The target is the P pilus assembly protein, pilin FimA, from Enterobacterales.

Target sequence: MFFNKKNLTVLFIATGLGFSGVAMSATNAQITVTGNIATATCDLIVSNTNIDLGTFISSDIKAAGVIAGSTRAFDMSLSNCSKAFDGKDSKFIQMHAKGTALATNTALFNNIDKGTVGVEVTADGKPVKPNSTIPLESIKTVAQNGSAVIPMTVALNSTMLQPGSQRIEAPITFSVSYE

Starting nanobody, numbered sequentially along the chain: QVQLQESGGGLVQPGSSLRLSCAASGFTFSDYIMHWVRQAPGKGPEWVSIILSDGSGANYATSVKGRFSISRDNPSKTLYLQMNSLRPEDSAVYYCARDRRKLPRARVWNEENHYRGQGTQVTVSS

The two are predicted to dock like this:
């Protein structure tokens, strides 16, 4: 298990419906360290590398969508950028989130096969899809020796009402880059 | 009422160490990300260091990395900056700064986005 100051992997573990009622003790928190050498990047740190979204009962899930009570917020900080970000030419810092997509809804993260529930991620108020990039539009400039904080949320999102018993595990690697 | 009070500055020679303290009151200290910033005469504010609300992660400006260490003691509501191997260019007024309470959008630190104390002077001179 490694933490990299330039790239940070956050493991999201949630016990699925009908499981023993104990979140899997995430003794195997998966932390993937990656880097991006395309342009410029920054160090990333998060306030929590293991987030337990809780256990929810299938019969209480009355609709597809975000499972009520499952949303958790955390912060991601960026600093020590390889060069100052000046925001010229309508450019933005880009955030990339690497992870396994839920087969039944590719906007959600889930590393477990055949699941019907996944993890929904937002950064800077915008949805983040597996293996995609979003602009961090609220960050207009960052000095090379500056810092920024990015508000993040994660939640369980069911593709169906009353999903079957399942475990949800979503290791996600975040990175940033800009021109 | 939010209050931040820095202390521990002084006049020292190059290569010396200093430890700055910041006493916080008037808010739930353990809920906030904290920063150290500094401002040299005739210059704008410079971000120095960040520490996450639970102390689990910290980072530093490249100019001080390896020499400075940020820490916090949430029970005593105190933020610290250990400064080693001080250089003349580290001379500045040092401020502890509270990051704003979470907003739905990303923010860079700046004067508008944080609450800071009155500062403590650090002077490194041979």
């Amino acid at each position: 298990m490694f933490f990299n100051k330039k790239n940070l992997t956050v493991l999201f573990i949630a016990t699925g419906l009908g499981f023993s009622g104990v979140a899997m003790s995430a003794t195997n928190a998966q932390i993937t360290v990656t880097g991006n050498i395309a342009t410029a990047t920054c160090d990333l740190i998060v306030s929590n590398t293991n987030i337990d979204l809780g256990t929810f009962i299938s019969s209480d899930i009355k609709a597809a969508g975000v499972i009520a009570g499952s949303t958790r917020a955390f912060d991601m900080s960026l600093s020590n950028c390889s060069k100052a970000f000046d925001g010229k030419d309508s450019k933005f810092i880009q955030m990339h989130a690497k992870g396994t997509a839920l087969a039944t809804n590719t906007a959600l993260f889930n590393n477990i096969d055949k699941g019907t529930v996944g993890v929904e991620v937002t950064a800077d108020g915008k949805p983040v899809k597996p293996n995609s990039t979003i602009p961090l539009e609220s960050i207009k400039t960052v000095a090379q020796n500056g810092s920024a904080v990015i508000p993040m949320t994660v939640a369980l999102n069911s593709t169906m009402l009353q999903p079957g018993s399942q475990r949800i595990e979503a290791p996600i690697t975040f990175s940033v880059s800009y021109e | 009422q939010v209050q931040l009070q820095e202390s521990g500055g002084g006049l020292v020679q190059p290569g010396s160490s200093l430890r700055l303290s910041c006493a916080a009151s008037g808010f739930t200290f353990s809920d906030y990300i904290m920063h150290w910033v500094r401002q040299a005469p005739g210059k704008g504010p410079e971000w120095v260091s960040i520490i996450l609300s639970d102390g689990s992660g910290a980072n530093y400006a490249t100019s001080v990395k390896g020499r400075f260490s940020i820490s916090r003691d949430n029970p005593s509501k105190t933020l610290y900056l250990q400064m080693n191997s001080l250089r003349p260019e580290d001379s500045a007024v040092y401020y502890c700064a509270r990051d704003r309470r979470k907003l739905p959008r990303a923010r860079v630190w700046n004067e508008e986005n944080h609450y800071r104390g009155q500062g403590t002077q650090v002077t490194v001179s041979s």

All structures and outcomes here are computed predictions of binding, and none has been measured.

Problem: What happens when the binder's Leu52, in CDR2, is changed to Phe?

Solution: The design ranks far better and becomes the parent, the design on which further replacements are made. Leu52 rests against the target's Ile45, Val46 and Ser47. Phe keeps those contacts and also reaches the target's Asp75 and Ser77, so its broad, flat ring probably covers this strand surface more fully. Elsewhere, the binder's Glu46 meets target Asn145, and its Thr62 trades packing for a hydrogen bond with target Asn80.

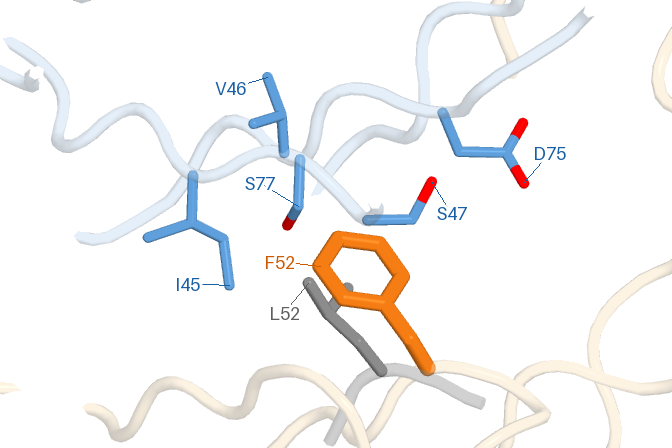
Leu52 to Phe, with the old side chain in gray, the new one in orange, and target Ile45, Val46, Ser47, Asp75 and Ser77 in blue. Only one of the repeated predictions is pictured each time, with dashes for its possible hydrogen bonds; the discussion ignores those that don't recur across predictions.

Problem: Does it matter if the binder's CDR3 loses a negative charge, through Glu111 to Asn?

Solution: The ranking is about the same, and the parent stays. Neither residue makes a lasting contact with the target, which may be why the charge counts for little.

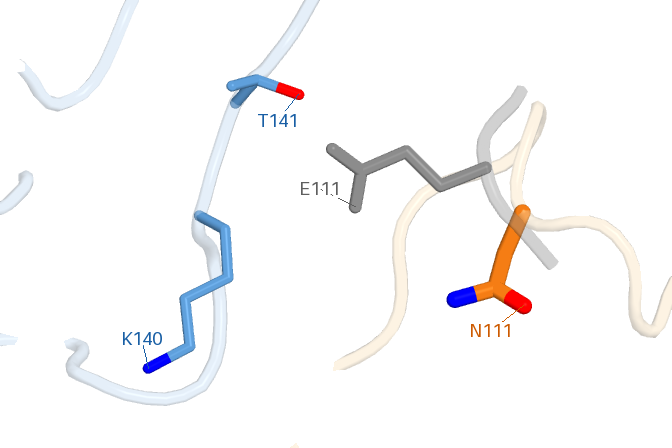
Glu111 to Asn, shown with target Lys140 and Thr141.

Problem: How does the binder respond to Ile50 to Gln, in CDR2?

Solution: It ranks far worse, so Ile stays. Ile50 only grazes the target's Ser77, Ser147 and Val149, yet with Gln the binder cannot be placed reliably on the target. There are thus no new contacts to interpret. One possibility is that the hydrophobic Ile supports the surrounding binding surface in a way a polar amide cannot.

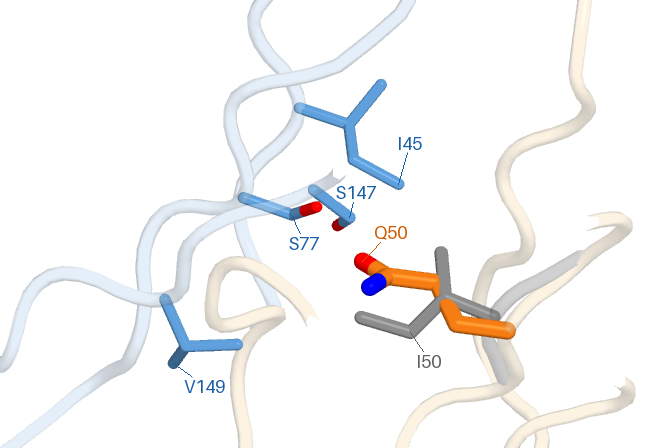
Ile50 to Gln, with the variant laid onto the parent's pose beside target Ile45, Ser77, Ser147 and Val149.

Problem: What follows from Trp109 to Glu, which swaps an aromatic side chain in CDR3 for an acid?

Solution: This replacement ranks worse and is dropped. Trp109 forms a main-chain hydrogen bond with the backbone of target Ser147, whereas Glu holds no stable contact. The binder shifts: its Arg101 meets target Pro151, but its Ala106 lets go of target Asp124 and its Glu46 leaves target Asn145. The large ring may help hold the loop where its backbone can pair with the target.

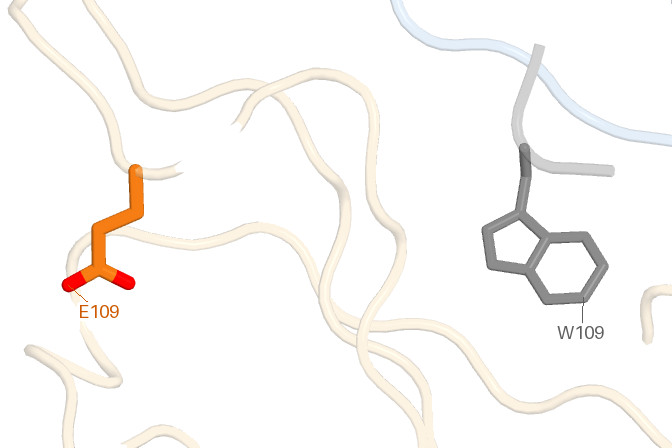
Trp109 to Glu, with the parent laid onto the new pose and no target residue near enough to draw.

Problem: Ala106 to Gln puts a longer, polar side chain in CDR3. How does it fare?

Solution: It ranks worse than the parent, and Ala is retained. Ala106 hydrogen-bonds through its backbone to the target's Asp124 and nestles against Asp124, Ile139 and Ile150. Gln keeps none of this. The pose moves, and the backbone bonds from binder Arg107 and Trp109 to target Val149 and Ser147 disappear. This partly hydrophobic spot seems to accommodate a methyl group more readily than a long amide.

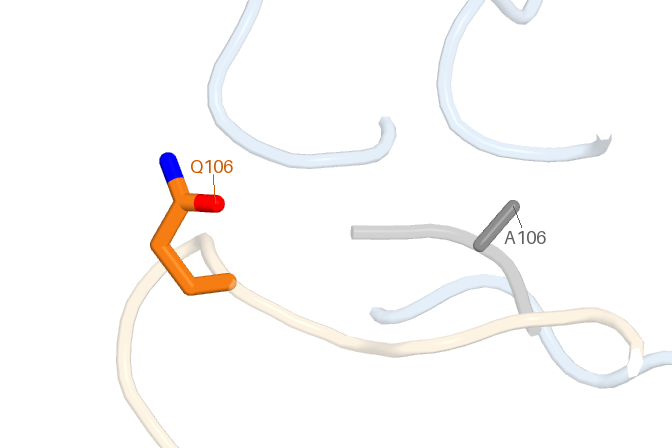
Ala106 to Gln, with the parent superimposed on the new pose and no target residue within drawing distance.

Problem: What is the effect of Arg105 to Val, one step back along CDR3?

Solution: The design ranks about level with the parent and is not taken forward. Arg105 brushes the target's Asp124, Ser138 and Pro151, while Val settles against Ser138. The Arg forms no salt bridge with the nearby acid, so there may be little to lose by removing its charge.

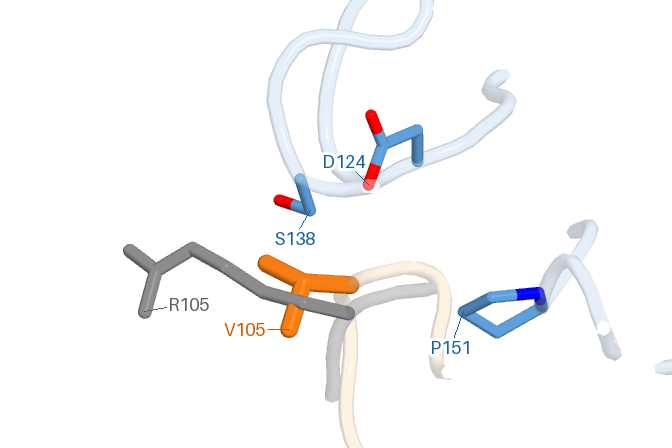
Arg105 to Val, near target Asp124, Ser138 and Pro151.

Problem: How does the design rank after Arg107 to Tyr, also in CDR3?

Solution: Worse, so the parent keeps Arg. Both residues bond backbone to backbone with target Val149, and Tyr also lays its side chain against it. However, packing is lost between binder Ile33 and target Asp75, binder Glu46 and target Asn145, and binder Trp47 and target Gly146. The local gain appears to come at a cost to the wider fit.

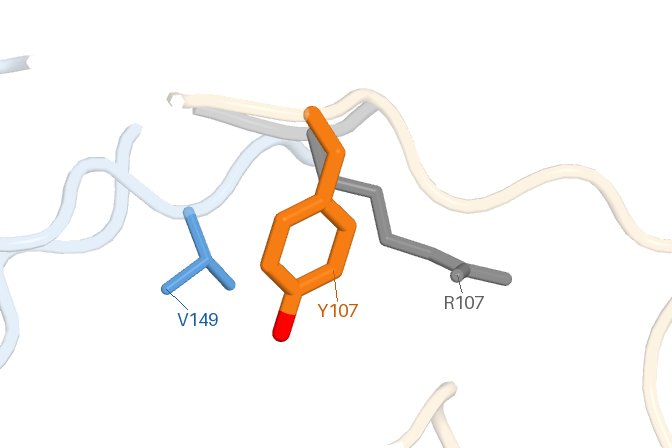
Arg107 to Tyr, beside target Val149.

Problem: Suppose CDR3 takes a branched hydrocarbon, with Ala106 to Ile. What happens?

Solution: The variant ranks worse and is set aside. Ile preserves Ala's hydrogen bond and packing, and extends to the target's Leu136, Ser138 and Pro151, while binder Val108 gains contact with target Ala148. These contacts do not explain the decline. The extra bulk may strain the loop, since touching more of a target need not mean fitting it better.

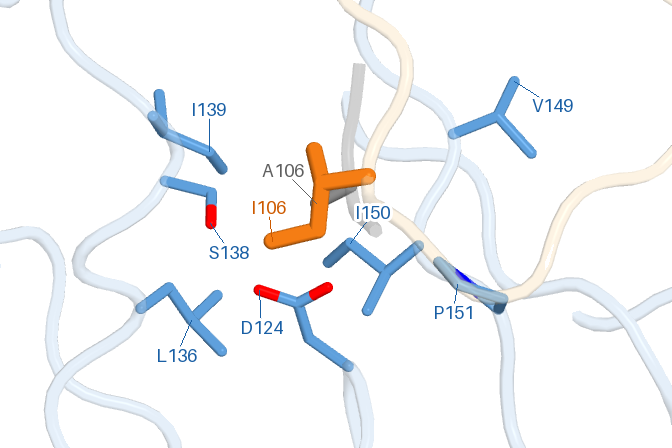
Ala106 to Ile, among target Asp124, Leu136, Ser138, Ile139, Val149, Ile150 and Pro151.

Problem: What does the same side chain do at the next CDR3 position, as Arg107 to Ile?

Solution: It too ranks worse, leaving the parent unchanged. The backbone bond to target Val149 survives, but Ile adds no packing, and the binder's neighbouring Ala106 stops leaning on target Asp124. Arg's charge or flexibility may matter in a way its direct contacts do not reveal.

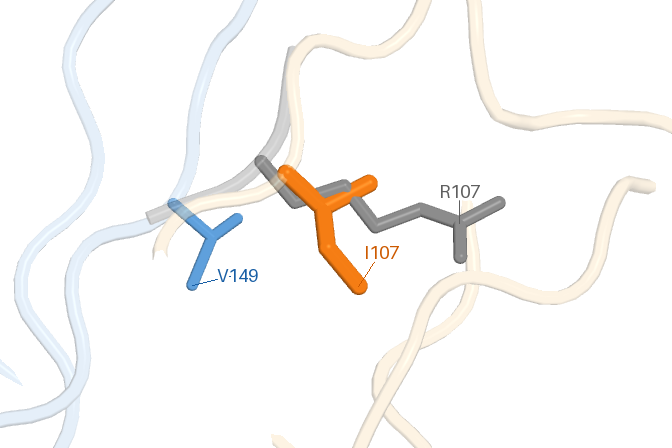
Arg107 to Ile, with target Val149.

Problem: Does shortening a polar CDR3 side chain, Asn110 to Ser, move the ranking?

Solution: There is no real change, and Asn remains. Neither side chain engages the target consistently, so this mild exchange probably leaves the interface as it was.

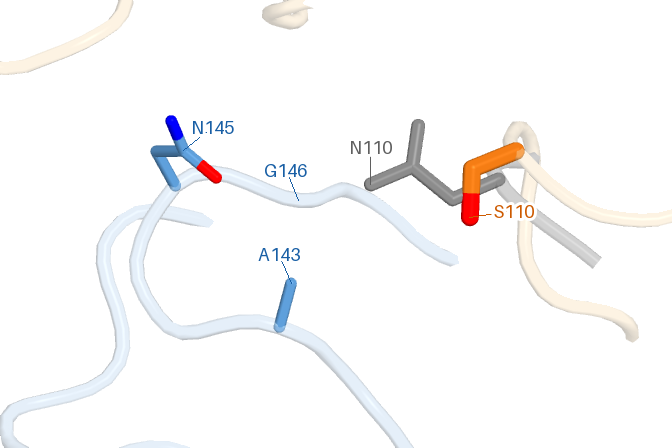
Asn110 to Ser, shown with target Ala143, Asn145 and Gly146.

Problem: This round changes Asp99 to Phe, near the start of CDR3. What is the result?

Solution: The design ranks better, and Phe99 joins Phe52 in the new parent. Asp99 makes only glancing contact with target Val149, whereas Phe packs against it. A nonpolar ring is plausibly a better neighbour for valine than a carboxylate, which is costly to shield from water. The binder's Val108 also gains contact with target Ala148, while its Glu46 loses target Asn145.

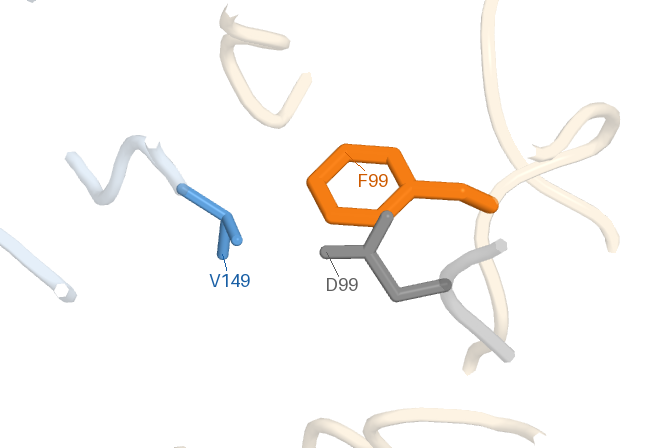
Asp99 to Phe, next to target Val149.

Problem: What comes of Pro104 to Lys, which exchanges a rigid CDR3 residue for a flexible, charged one?

Solution: It ranks better and is carried forward. Pro lies at the fringe of the target's Asp124 and Pro151, and Lys likewise only skims them, along with Gly125. The clearer changes are nearby: binder Leu103 now packs against target Val149 and Pro151, and binder Trp109 against target Gly146, while binder Val108 leaves target Ile139 and Ala148. Removing proline may let the loop resettle, and a positive charge may suit the vicinity of Asp124, although no salt bridge appears.

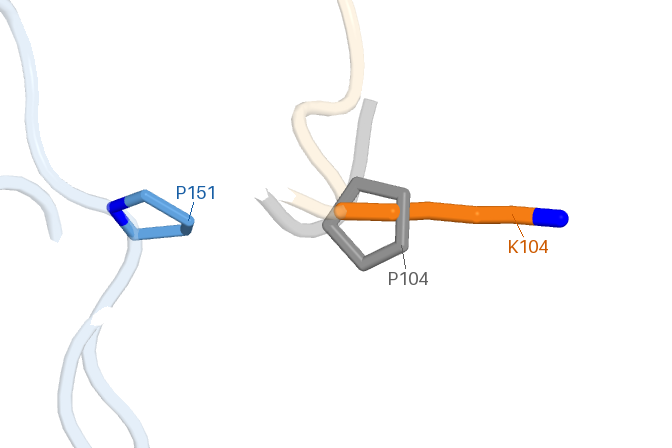
Pro104 to Lys, near target Pro151.

Problem: How does a smaller aromatic ring perform in CDR3, with Trp109 to Tyr?

Solution: The result ranks worse, so Trp stays. Tyr maintains the backbone bond to target Ser147 but loses Trp's packing against Gly146 and Ser147. The binder's Glu46 and Trp47 pick up contacts with target Asn145, apparently without making up for the broad indole surface.

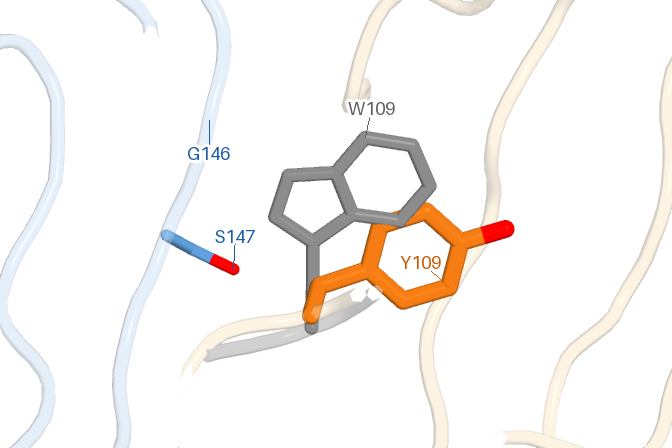
Trp109 to Tyr, beside target Gly146 and Ser147.

Problem: And what of Trp109 to Thr, which puts a short side chain with a hydroxyl at that site?

Solution: This one ranks far worse and is discarded. Thr retains the backbone bond and packing with target Ser147, even adding a hydrogen bond to its main chain, and binder Glu46 and Trp47 again reach target Asn145. Packing against target Gly146 is lost. The contacts alone do not account for so large a drop, but Glu, Tyr and Thr together suggest that Trp's size and shape matter here.

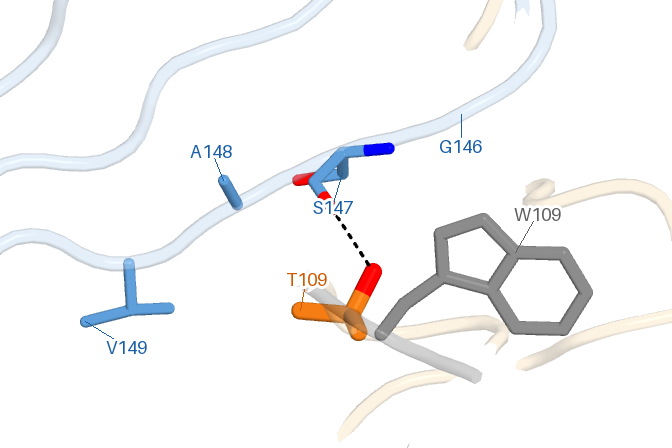
Trp109 to Thr, with target Gly146, Ser147, Ala148 and Val149.

Problem: What happens when CDR2 gains a side chain through Gly57 to Val?

Solution: The design ranks worse, and Gly is kept. Val turns a faint contact with target Ile45 into real packing, and binder Val108 regains target Ile139, but binder Trp109 no longer rests on target Gly146 and Ser147. Glycine allows backbone shapes and close approaches that valine resists, so the replacement may disturb how the binder sits.

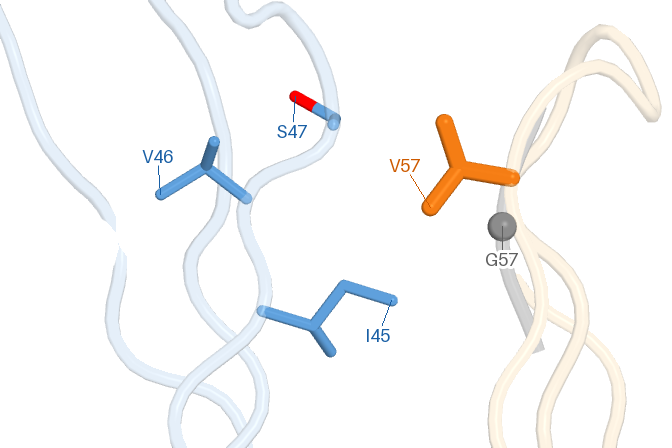
Gly57 to Val, alongside target Ile45, Val46 and Ser47.

Problem: Where does Arg107 to Phe, in CDR3, stand against the parent?

Solution: It ranks worse and is not adopted. The main-chain bond with target Val149 persists, with no added packing from the ring. Binder Val108 gains target Ile139, and binder Trp109 loses target Gly146. Since Tyr, Ile and Phe all keep the backbone bond and all fall short, a long, charged side chain seems preferable here to a hydrophobic one.

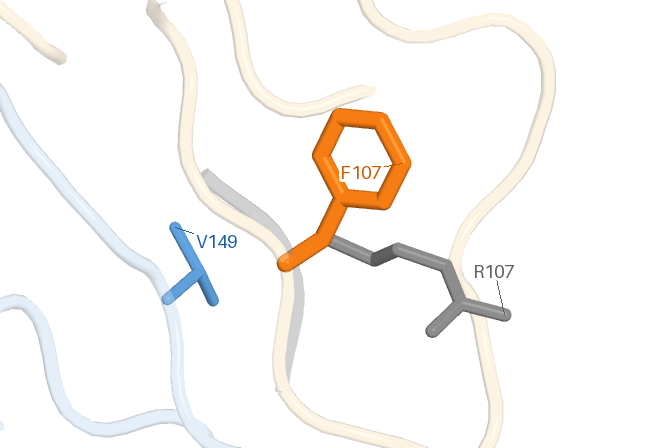
Arg107 to Phe, beside target Val149.

Problem: What does a large aromatic residue bring to CDR3 in Lys104 to Trp?

Solution: The variant ranks worse, so Lys remains. Trp gives up Lys's light contacts with the target's Asp124 and Gly125 and merely grazes Pro151. Again binder Val108 gains target Ile139 as binder Trp109 loses target Gly146. This edge of the interface may favor a flexible, positive side chain over a ring with little to lie against.

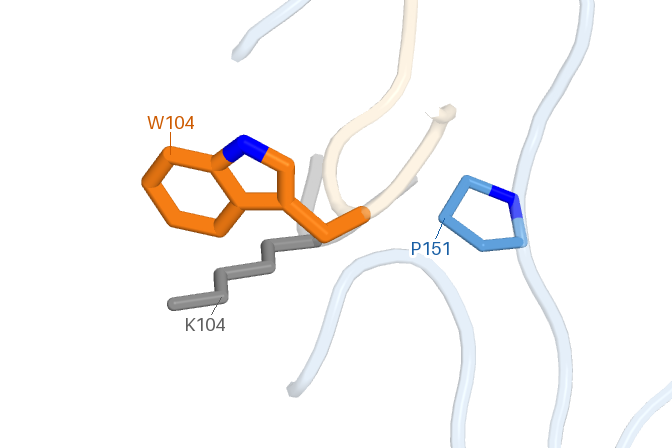
Lys104 to Trp, near target Pro151.

Problem: How does Ala106 to Leu fare, with a CDR3 side chain that branches farther from the backbone than Ile?

Solution: It ranks worse, and the parent stands. Leu holds the backbone bond to target Asp124 and the packing against Ile139 and Ile150, and adds packing against Asp124 and Ser138. The binder's Ile50, Phe52 and Val108 gain contacts with target Ser77, Met76 and Ile139, respectively, but its Trp47 and Trp109 both lose target Gly146. With Gln, Ile and Leu all behind Ala, size is the likeliest common cause.

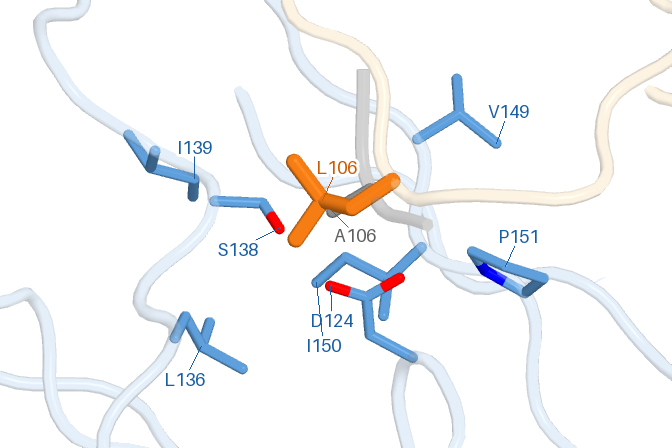
Ala106 to Leu, among target Asp124, Leu136, Ser138, Ile139, Val149, Ile150 and Pro151.

The best design overall combines Leu52 to Phe, Asp99 to Phe and Pro104 to Lys. It ranks far better than the starting nanobody, and its interface is predicted with moderate confidence.

Final sequence: QVQLQESGGGLVQPGSSLRLSCAASGFTFSDYIMHWVRQAPGKGPEWVSIIFSDGSGANYATSVKGRFSISRDNPSKTLYLQMNSLRPEDSAVYYCARFRRKLKRARVWNEENHYRGQGTQVTVSS

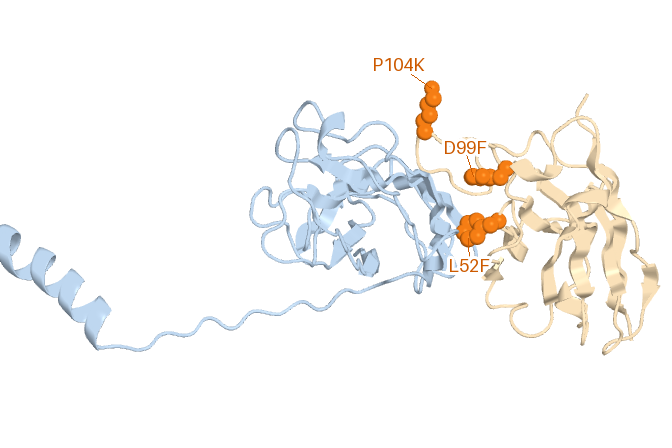
The whole final complex, with the target in pale blue, the binder in pale orange, and the changed side chains Phe52, Phe99 and Lys104 as orange spheres.

The predictions favor a binder that covers this target's strands with aromatic and other hydrophobic side chains. Binder Phe52 spans the target patch formed by Ile45, Val46, Ser47, Asp75 and Ser77, while binder Ile33, Phe99 and Leu103 gather around target Val149. The binder's Trp47 and Trp109 lie against target Gly146 and Ser147.

Polar contacts accompany this packing. The CDR3 backbone at Ala106, Arg107 and Trp109 bonds to target Asp124, Val149 and Ser147, respectively. Binder Ser56 bonds to target Ser47, binder Asn59 to target Ser79, and binder Tyr60 and Thr62 to target Asn80, while binder Lys65 forms a salt bridge with target Asp43, though no round tests these CDR2 and framework residues.

In the binder, the predictions prefer Phe at 52 and 99, a small Ala at 106, the full Trp ring at 109, and flexible, positive side chains at 104 and 107, along with Ile50 and Gly57. The replacements tried at 105, 110 and 111 make little difference. What the predictions disfavor is added bulk at 57 or 106, a polar Gln at 50, a smaller residue at 109, Trp at 104 and hydrophobic side chains at 107, even where the new residue touches more of the target.